# Reviewing a nanobody against Cyclin Q

A tryptophan, the bulkiest residue in the site, lies on a largely helical face of Cyclin Q, among a mix of hydrophobic, polar and charged side chains. That face is the target of the nanobody reviewed here. Every structure and every verdict on binding comes from computation, with no experiment behind it.

Target sequence: MEAIGHDSCGRGDAARGSVGRPAPEARVHFRVTRFIMEAGVKLGMHSIPIATACTIYHKFFCEINVDAYDPYLVAMSSLYLAGKVEEQHLRTRDIINVSNRYFHPGSEPLELDAHFWALRDSIVQCELLVLRVLRFQVSFQHPHKIYTMDTEIP

Starting nanobody: QVQLVESGGGSVQAGGSLRLSCAASGYISSNSNMAWFRQAPGKGDERVAVIMRRDGSTNYADSVKGRFTISQDNAKNTVYLQMNSLKPEDTALYYCASYRLGPGLRLHTNWGQGTQVTVSS

Predicted complex (target, then binder):
């Protein structure tokens, strides 16, 4: 029997173990996780905080239907929270500008106006929701610790 | 289109209180934030307080923490700003907004026209 890692959500095999294209929800999460990693790099985040952001995002959608919230809003909030958890604090201004450039390449930085405040509030309020959904359990085993042990036999 | 109408502004002496109301006409998504902003003469906009409709969580500007309280009555489609211990620097045009982040990071916003608050020393 080949060793198969369990989905952290306890979901079925549709996203793993199947030959062929992944389920539609899995394609969304693949794209959004790529965004988290690319935005995290542009924000100057190290690999551990980026991995924490991806974990936060994934765990949120284990509990919440992907149709309930814009996954990119959850992604930006996961980056913001991960920065706090991993002591690489991010400014919401920087998250917004990197994300805006991702969706609108070549755009100028957004002005700090009422519209910008509306975007900032959306991220901050979503962060509070993420914390509540995760029941404030946001301290994860470091991917660095896992990475340094990758030569061990399971 | 949703229209937001503020009321409850006026003049008050320093240390006094006012309660602002923002009534919405039409549908506002449960995923929306409702917020109060203010614009003082010669200054830019300041986000004073925000409440997320879905779960009631709130956030305040440092300048008003402990003095102002945002609340909502979803049955009446109305948000409130209770302003206590008012100071002359609280003098501003206060206006409400609703906003929701939609697909592709598109911001869907509605803004009220505002109600004047004047605080005399």

Residues are numbered sequentially along each chain, without an antibody numbering scheme. Each step alters the template, meaning the best design so far, and is compared with it. The first template is the starting nanobody, which cannot be placed reliably on the target.

## Step 1: Tyr99 to Phe and Leu105 to Ile

Changing Tyr99 to Phe and Leu105 to Ile, both in the binder's CDR3 loop, lowers predicted affinity. One substitution removes a hydroxyl and the other moves a side-chain branch. Neither design has a dependable pose, so contacts cannot explain the loss.

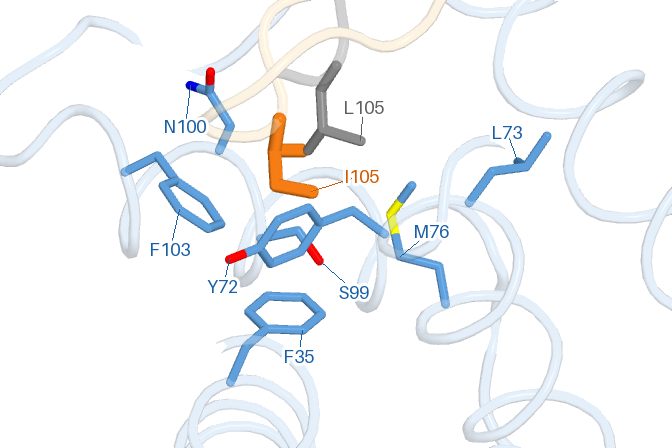
Binder Leu105 to Ile, with the old side chain gray, the new one orange, and target residues including Met76, Ser99 and Phe103 blue. Only one of the repeated predictions is pictured each time, with dashes for its possible hydrogen bonds; the text counts only contacts that most of the models share.

## Step 2: Ser57 to Glu

With Ser57 to Glu in CDR2, the binder ranks lower. A small polar side chain becomes longer and negatively charged, but the nanobody's placement remains too uncertain to suggest a cause.

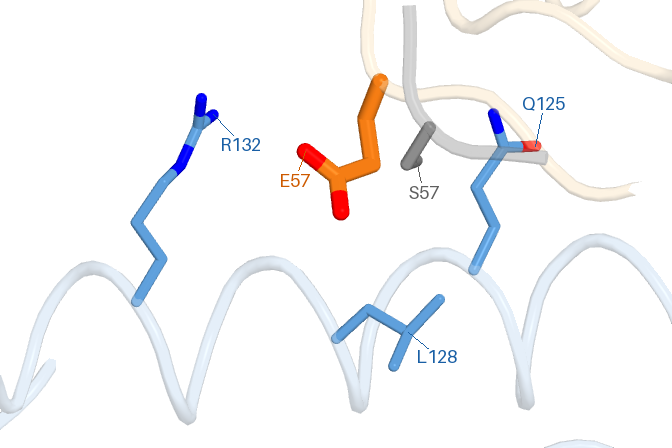
Binder Ser57 to Glu, with target Gln125, Leu128 and Arg132.

## Step 3: Arg106 to Glu

Arg106 to Glu, a charge reversal in the binder's CDR3, gives a predicted loss. There are no trustworthy contacts to compare, and the starting sequence remains the template.

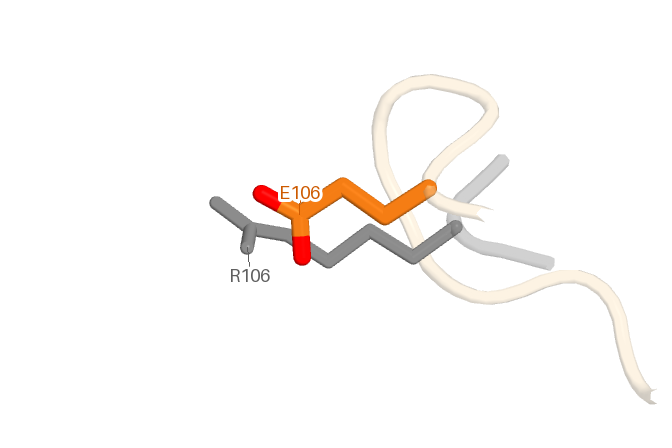
Binder Arg106 to Glu, with no target residue near enough to be drawn.

## Step 4: Leu105 to Phe

Predicted affinity rises sharply with Leu105 to Phe in the binder's CDR3. The nanobody now takes a well-defined position. The new ring nestles among target Met76, Ile96, Ser99, Asn100, Phe103, His104 and Leu119, and the residue's backbone hydrogen-bonds to target His104.

These residues form a largely hydrophobic pocket between helices. A broad, flat ring probably fills it more completely than leucine or isoleucine can. Phe105 is carried forward in the new template.

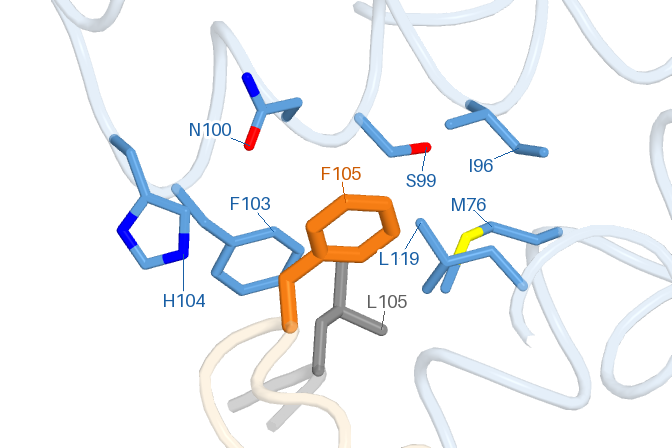
Binder Leu105 to Phe, with target Met76, Ile96, Ser99, Asn100, Phe103, His104 and Leu119.

## Step 5: Arg54 to Pro and Asn59 to Arg

Pairing Arg54 to Pro with Asn59 to Arg in CDR2 makes the binder rank lower. Binder Arg54 lies against target Tyr69 and hydrogen-bonds to it, whereas proline only grazes target Tyr69 and Gln125. Binder position 59 makes marginal contact with either side chain.

Elsewhere, binder Met52 and Arg53 gain contacts, but Asn31, Ser57 and Gly104 lose hydrogen bonds to the target. Proline may reshape the loop, although the effects of the two substitutions cannot be separated.

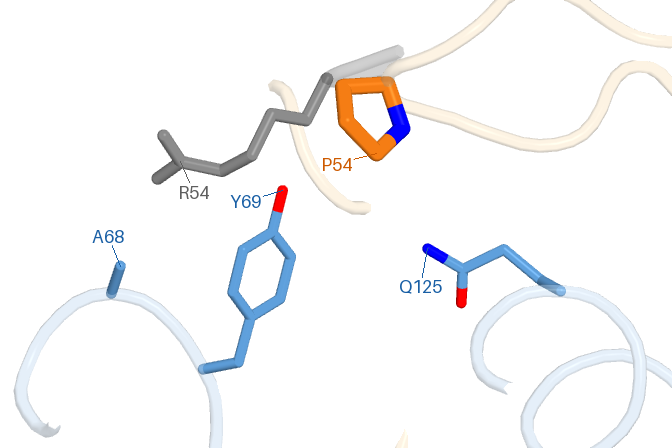
Binder Arg54 to Pro, with target Ala68, Tyr69 and Gln125.

## Step 6: Phe105 to Leu and His108 to Tyr

Phe105 to Leu together with His108 to Tyr, in the binder's CDR3, brings a large predicted loss. The pose becomes uncertain again. Binder His108 has no consistent target contact in the template, while Phe105 fills the pocket. Given step 4, removal of that ring is the likely cause, and the new tyrosine does not compensate.

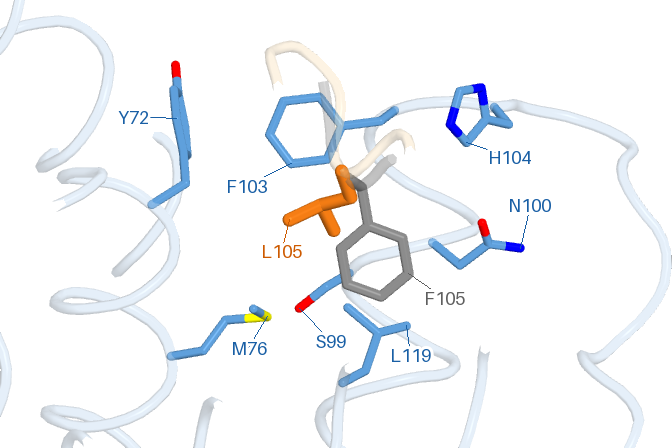
Binder Phe105 to Leu, with target residues including Met76, Phe103, His104 and Leu119.

## Step 7: Gly104 to Tyr and Phe105 to Tyr

When the binder's CDR3 takes both Gly104 to Tyr and Phe105 to Tyr, predicted affinity falls steeply. Binder Tyr105 keeps most of the pocket contacts and adds a hydrogen bond to the backbone of target Ile96, but loses contact with target His104. Binder Tyr104 gives up glycine's backbone hydrogen bond to that histidine and merely brushes it and target Phe103.

Burying a hydroxyl may cost more than the new bond repays, or replacing glycine may strain the loop. This step cannot distinguish the two.

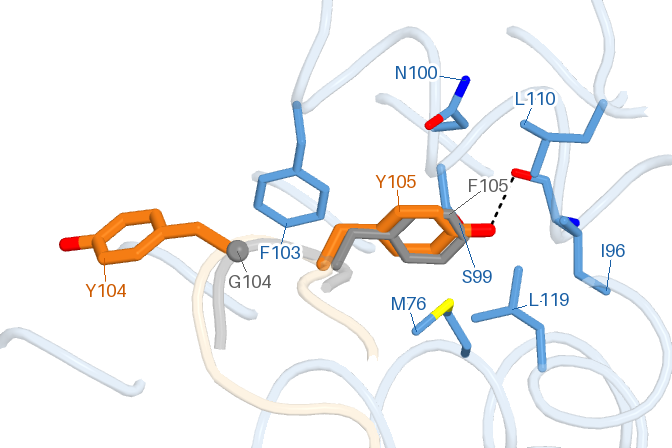
Binder Gly104 to Tyr and Phe105 to Tyr, with target residues including Met76, Ile96, Phe103 and Leu119.

## Step 8: Asp55 to Val and Tyr99 to Val

The binder ranks far lower with Asp55 to Val in CDR2 and Tyr99 to Val in CDR3. In the template, binder Asp55 forms a salt bridge with target Arg132, and binder Tyr99 rests on target Ala118 and Asp121, hydrogen-bonding to the latter. Valine can supply neither polar interaction, and the variant has no reliable placement. Either loss, or both, could be responsible.

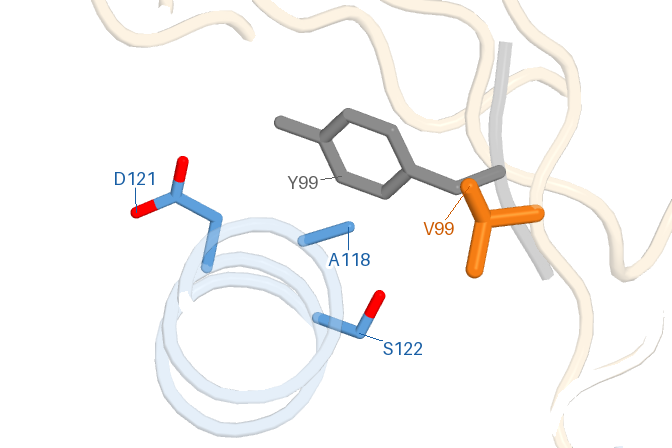
Binder Tyr99 to Val, with target Ala118, Asp121 and Ser122.

## Step 9: Phe105 to Leu and Leu107 to Tyr

A large predicted loss follows Phe105 to Leu and Leu107 to Tyr in the binder's CDR3. The template's Leu107 covers target His115, Ala118 and Leu119, beside the pocket, while the variant has no settled pose. Losing the phenylalanine could be enough to explain this, so the step says little about tyrosine at binder position 107.

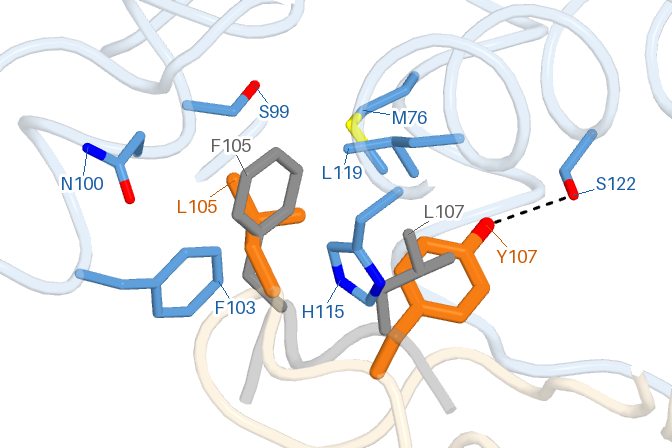
Binder Phe105 to Leu and Leu107 to Tyr, with target residues including Met76, Phe103, His115 and Leu119.

## Step 10: Val50 to Lys

Val50 to Lys in the binder's CDR2 sends predicted affinity far down. Valine sits against target Asp121 and Gln125. Lysine keeps only the Asp121 contact and forms no salt bridge, despite the opposite charges.

Binder Asn31 and Ser57 also lose their hydrogen bonds to target Ala68 and Gln125, respectively, and binder Arg54 no longer rests on target Tyr69. A long, charged side chain seems to fit this spot poorly and to disturb the surrounding loops.

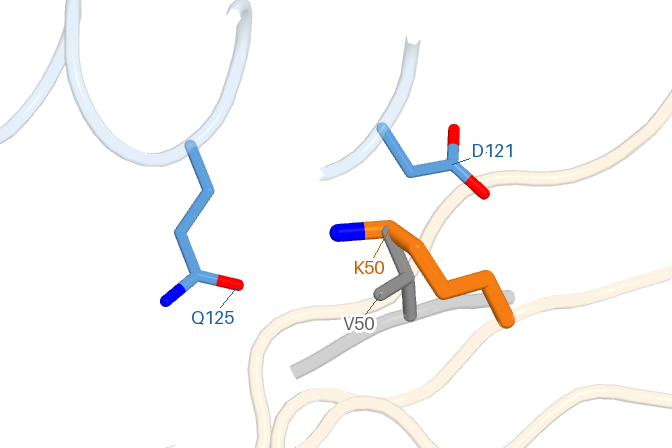
Binder Val50 to Lys, with target Asp121 and Gln125.

## Step 11: Asn33 to His and Val50 to Gln

Combining Asn33 to His in CDR1 with Val50 to Gln in CDR2 leaves the binder ranked much lower. Both original residues touch target Gln125, and the variant can no longer be positioned with confidence. Larger side chains may crowd that glutamine, though neither substitution is tested alone.

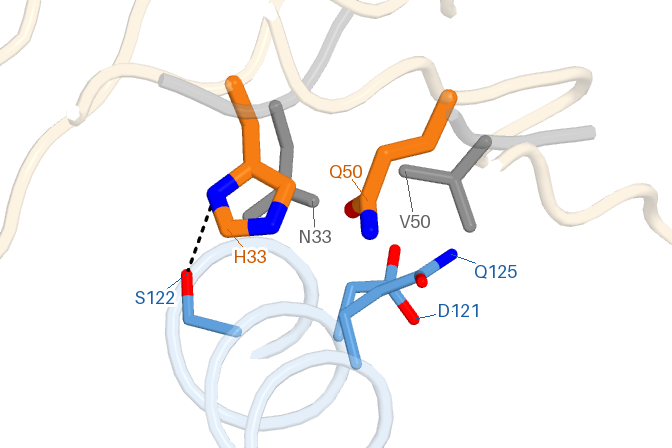
Binder Asn33 to His and Val50 to Gln, with target Asp121, Ser122 and Gln125.

## Step 12: Ser57 to Ile and Gly104 to Asn

Ser57 to Ile in CDR2 and Gly104 to Asn in CDR3 give the binder a predicted gain. Isoleucine retains serine's backbone hydrogen bond to target Gln125 and adds packing against target Leu128, Leu129 and Arg132. Asparagine retains glycine's backbone bond to target His104.

Binder Asp55 gains hydrogen bonds to target Tyr69 and Arg132, while binder Phe105 loses its backbone bond to target His104. Covering the target's leucines with a hydrophobic side chain is a plausible source of the gain, but it is not isolated here. Both substitutions enter the template.

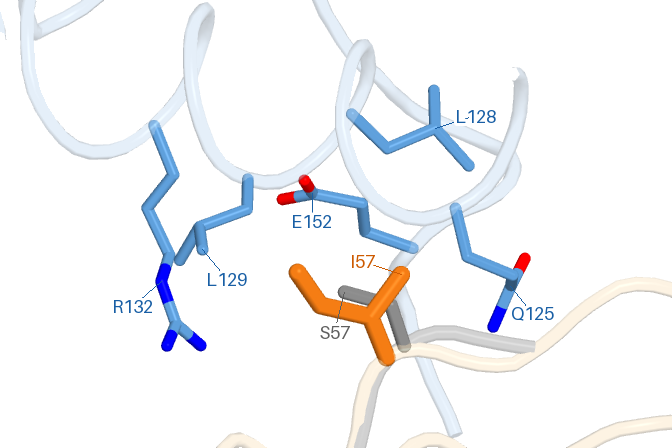
Binder Ser57 to Ile, with target residues including Gln125, Leu128, Leu129 and Arg132.

## Step 13: Asn104 to Leu

Predicted affinity falls sharply with Asn104 to Leu in the binder's CDR3. The contacts do not account for it: the backbone bond to target His104 persists, and binder Met52 and Leu101 gain packing on target Leu129 and Leu73, respectively. Glycine and asparagine adopt unusual backbone angles more readily than leucine or tyrosine, so loop geometry is one possible reason.

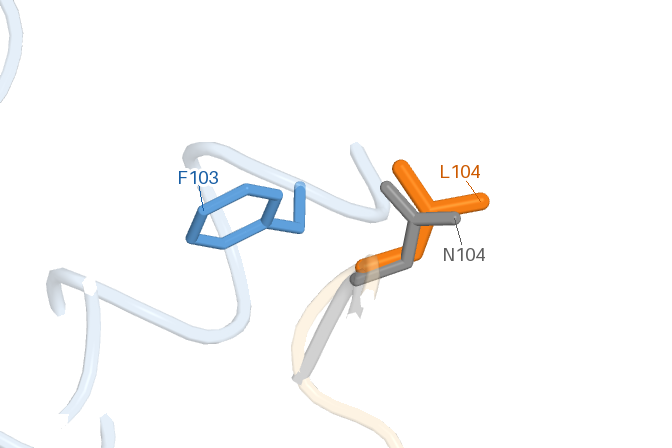
Binder Asn104 to Leu, with target Phe103.

## Step 14: Leu107 to Phe

After Leu107 to Phe in CDR3, the binder ranks far lower. The ring still meets target Ala118 and Leu119 but loses leucine's contact with target His115. Binder Met52 and Leu101 pick up contacts, yet binder Phe105 no longer reaches target Ile96. Extra bulk beside the pocket may keep Phe105 from seating fully.

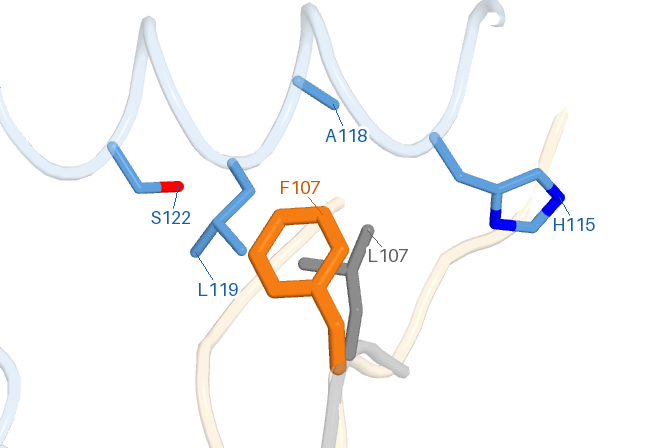
Binder Leu107 to Phe, with target His115, Ala118, Leu119 and Ser122.

## Step 15: Asn104 to Arg and Phe105 to Asn

Asn104 to Arg with Phe105 to Asn, in the binder's CDR3, produces a large predicted loss. Arginine keeps the backbone bond to target His104, leans on target Phe103 and hydrogen-bonds to that residue's backbone. Binder Asn105, however, reaches only target Met76 and Phe103. A small polar residue probably leaves the pocket underfilled, although the arginine may share the blame.

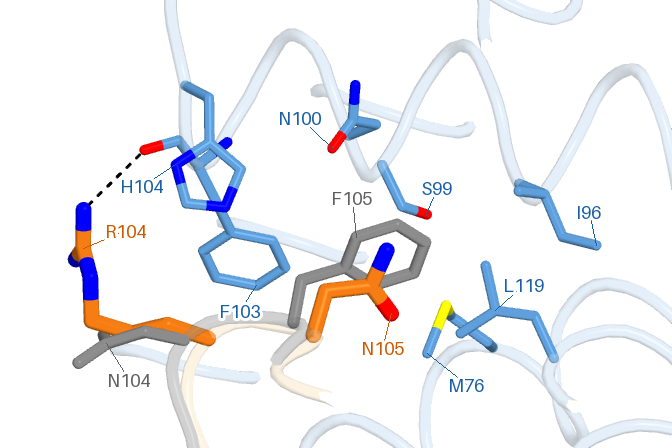
Binder Asn104 to Arg and Phe105 to Asn, with target residues including Met76, Ile96, Phe103 and His104.

## Step 16: Ser29 to Asp and Asn104 to Gly

With Ser29 to Asp in CDR1 and Asn104 to Gly in CDR3, the binder ranks higher. Binder position 29 has no lasting target contact before or after, and glycine keeps the backbone bond to target His104. Binder Phe105 regains its own backbone bond to that histidine, and framework Trp111 now rests on target His115.

Glycine may let the loop settle more comfortably, but an indirect effect of the aspartate cannot be excluded. Both substitutions are kept.

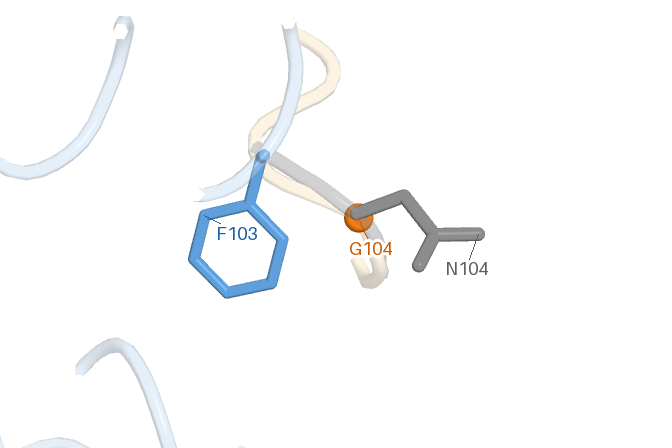
Binder Asn104 to Gly, with target Phe103.

## The resulting design: Ser29 to Asp, Ser57 to Ile and Leu105 to Phe

The design from step 16 is the best overall. It ranks far higher than the start and has a confidently predicted interface.

Final nanobody: QVQLVESGGGSVQAGGSLRLSCAASGYIDSNSNMAWFRQAPGKGDERVAVIMRRDGITNYADSVKGRFTISQDNAKNTVYLQMNSLKPEDTALYYCASYRLGPGFRLHTNWGQGTQVTVSS

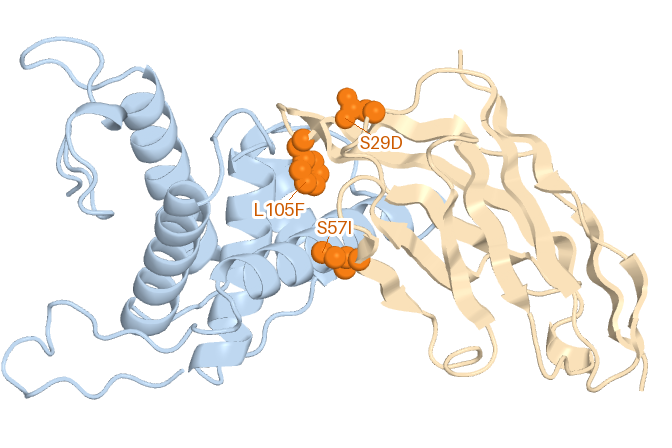
The whole final complex, with the target pale blue, the binder pale orange, and the side chains that differ from the start as orange spheres.

## What Cyclin Q wants from a binder

Above all, the predictions favor phenylalanine at binder position 105, in the pocket lined by target Met76, Ile96, Phe103 and Leu119. It is the only substitution to give a predicted gain on its own. Beside it, they favor glycine at 104, with asparagine apparently tolerated, for backbone bonding to target His104, and leucine at 107 against target His115, Ala118 and Leu119.

Along the helix bearing target Asp121 and Gln125, the favored binder keeps compact Asn33 and Val50, a hydrogen-bonding Tyr99, and framework Arg47 in a salt bridge with target Asp121. Further on, hydrophobic binder Ile57 covers target Leu128 and Leu129, and acidic binder Asp55 pairs with target Arg132. Support for binder positions 33, 55, 57 and 99 rests largely on paired substitutions, and the framework contacts, including binder Phe37 on target Trp117, are untested.

The predictions argue against smaller or more polar residues at binder position 105, bulky ones at 104, an aromatic ring at 107 and long polar side chains at 50. Contacts added elsewhere do not appear to make up for a disturbed fit at the pocket.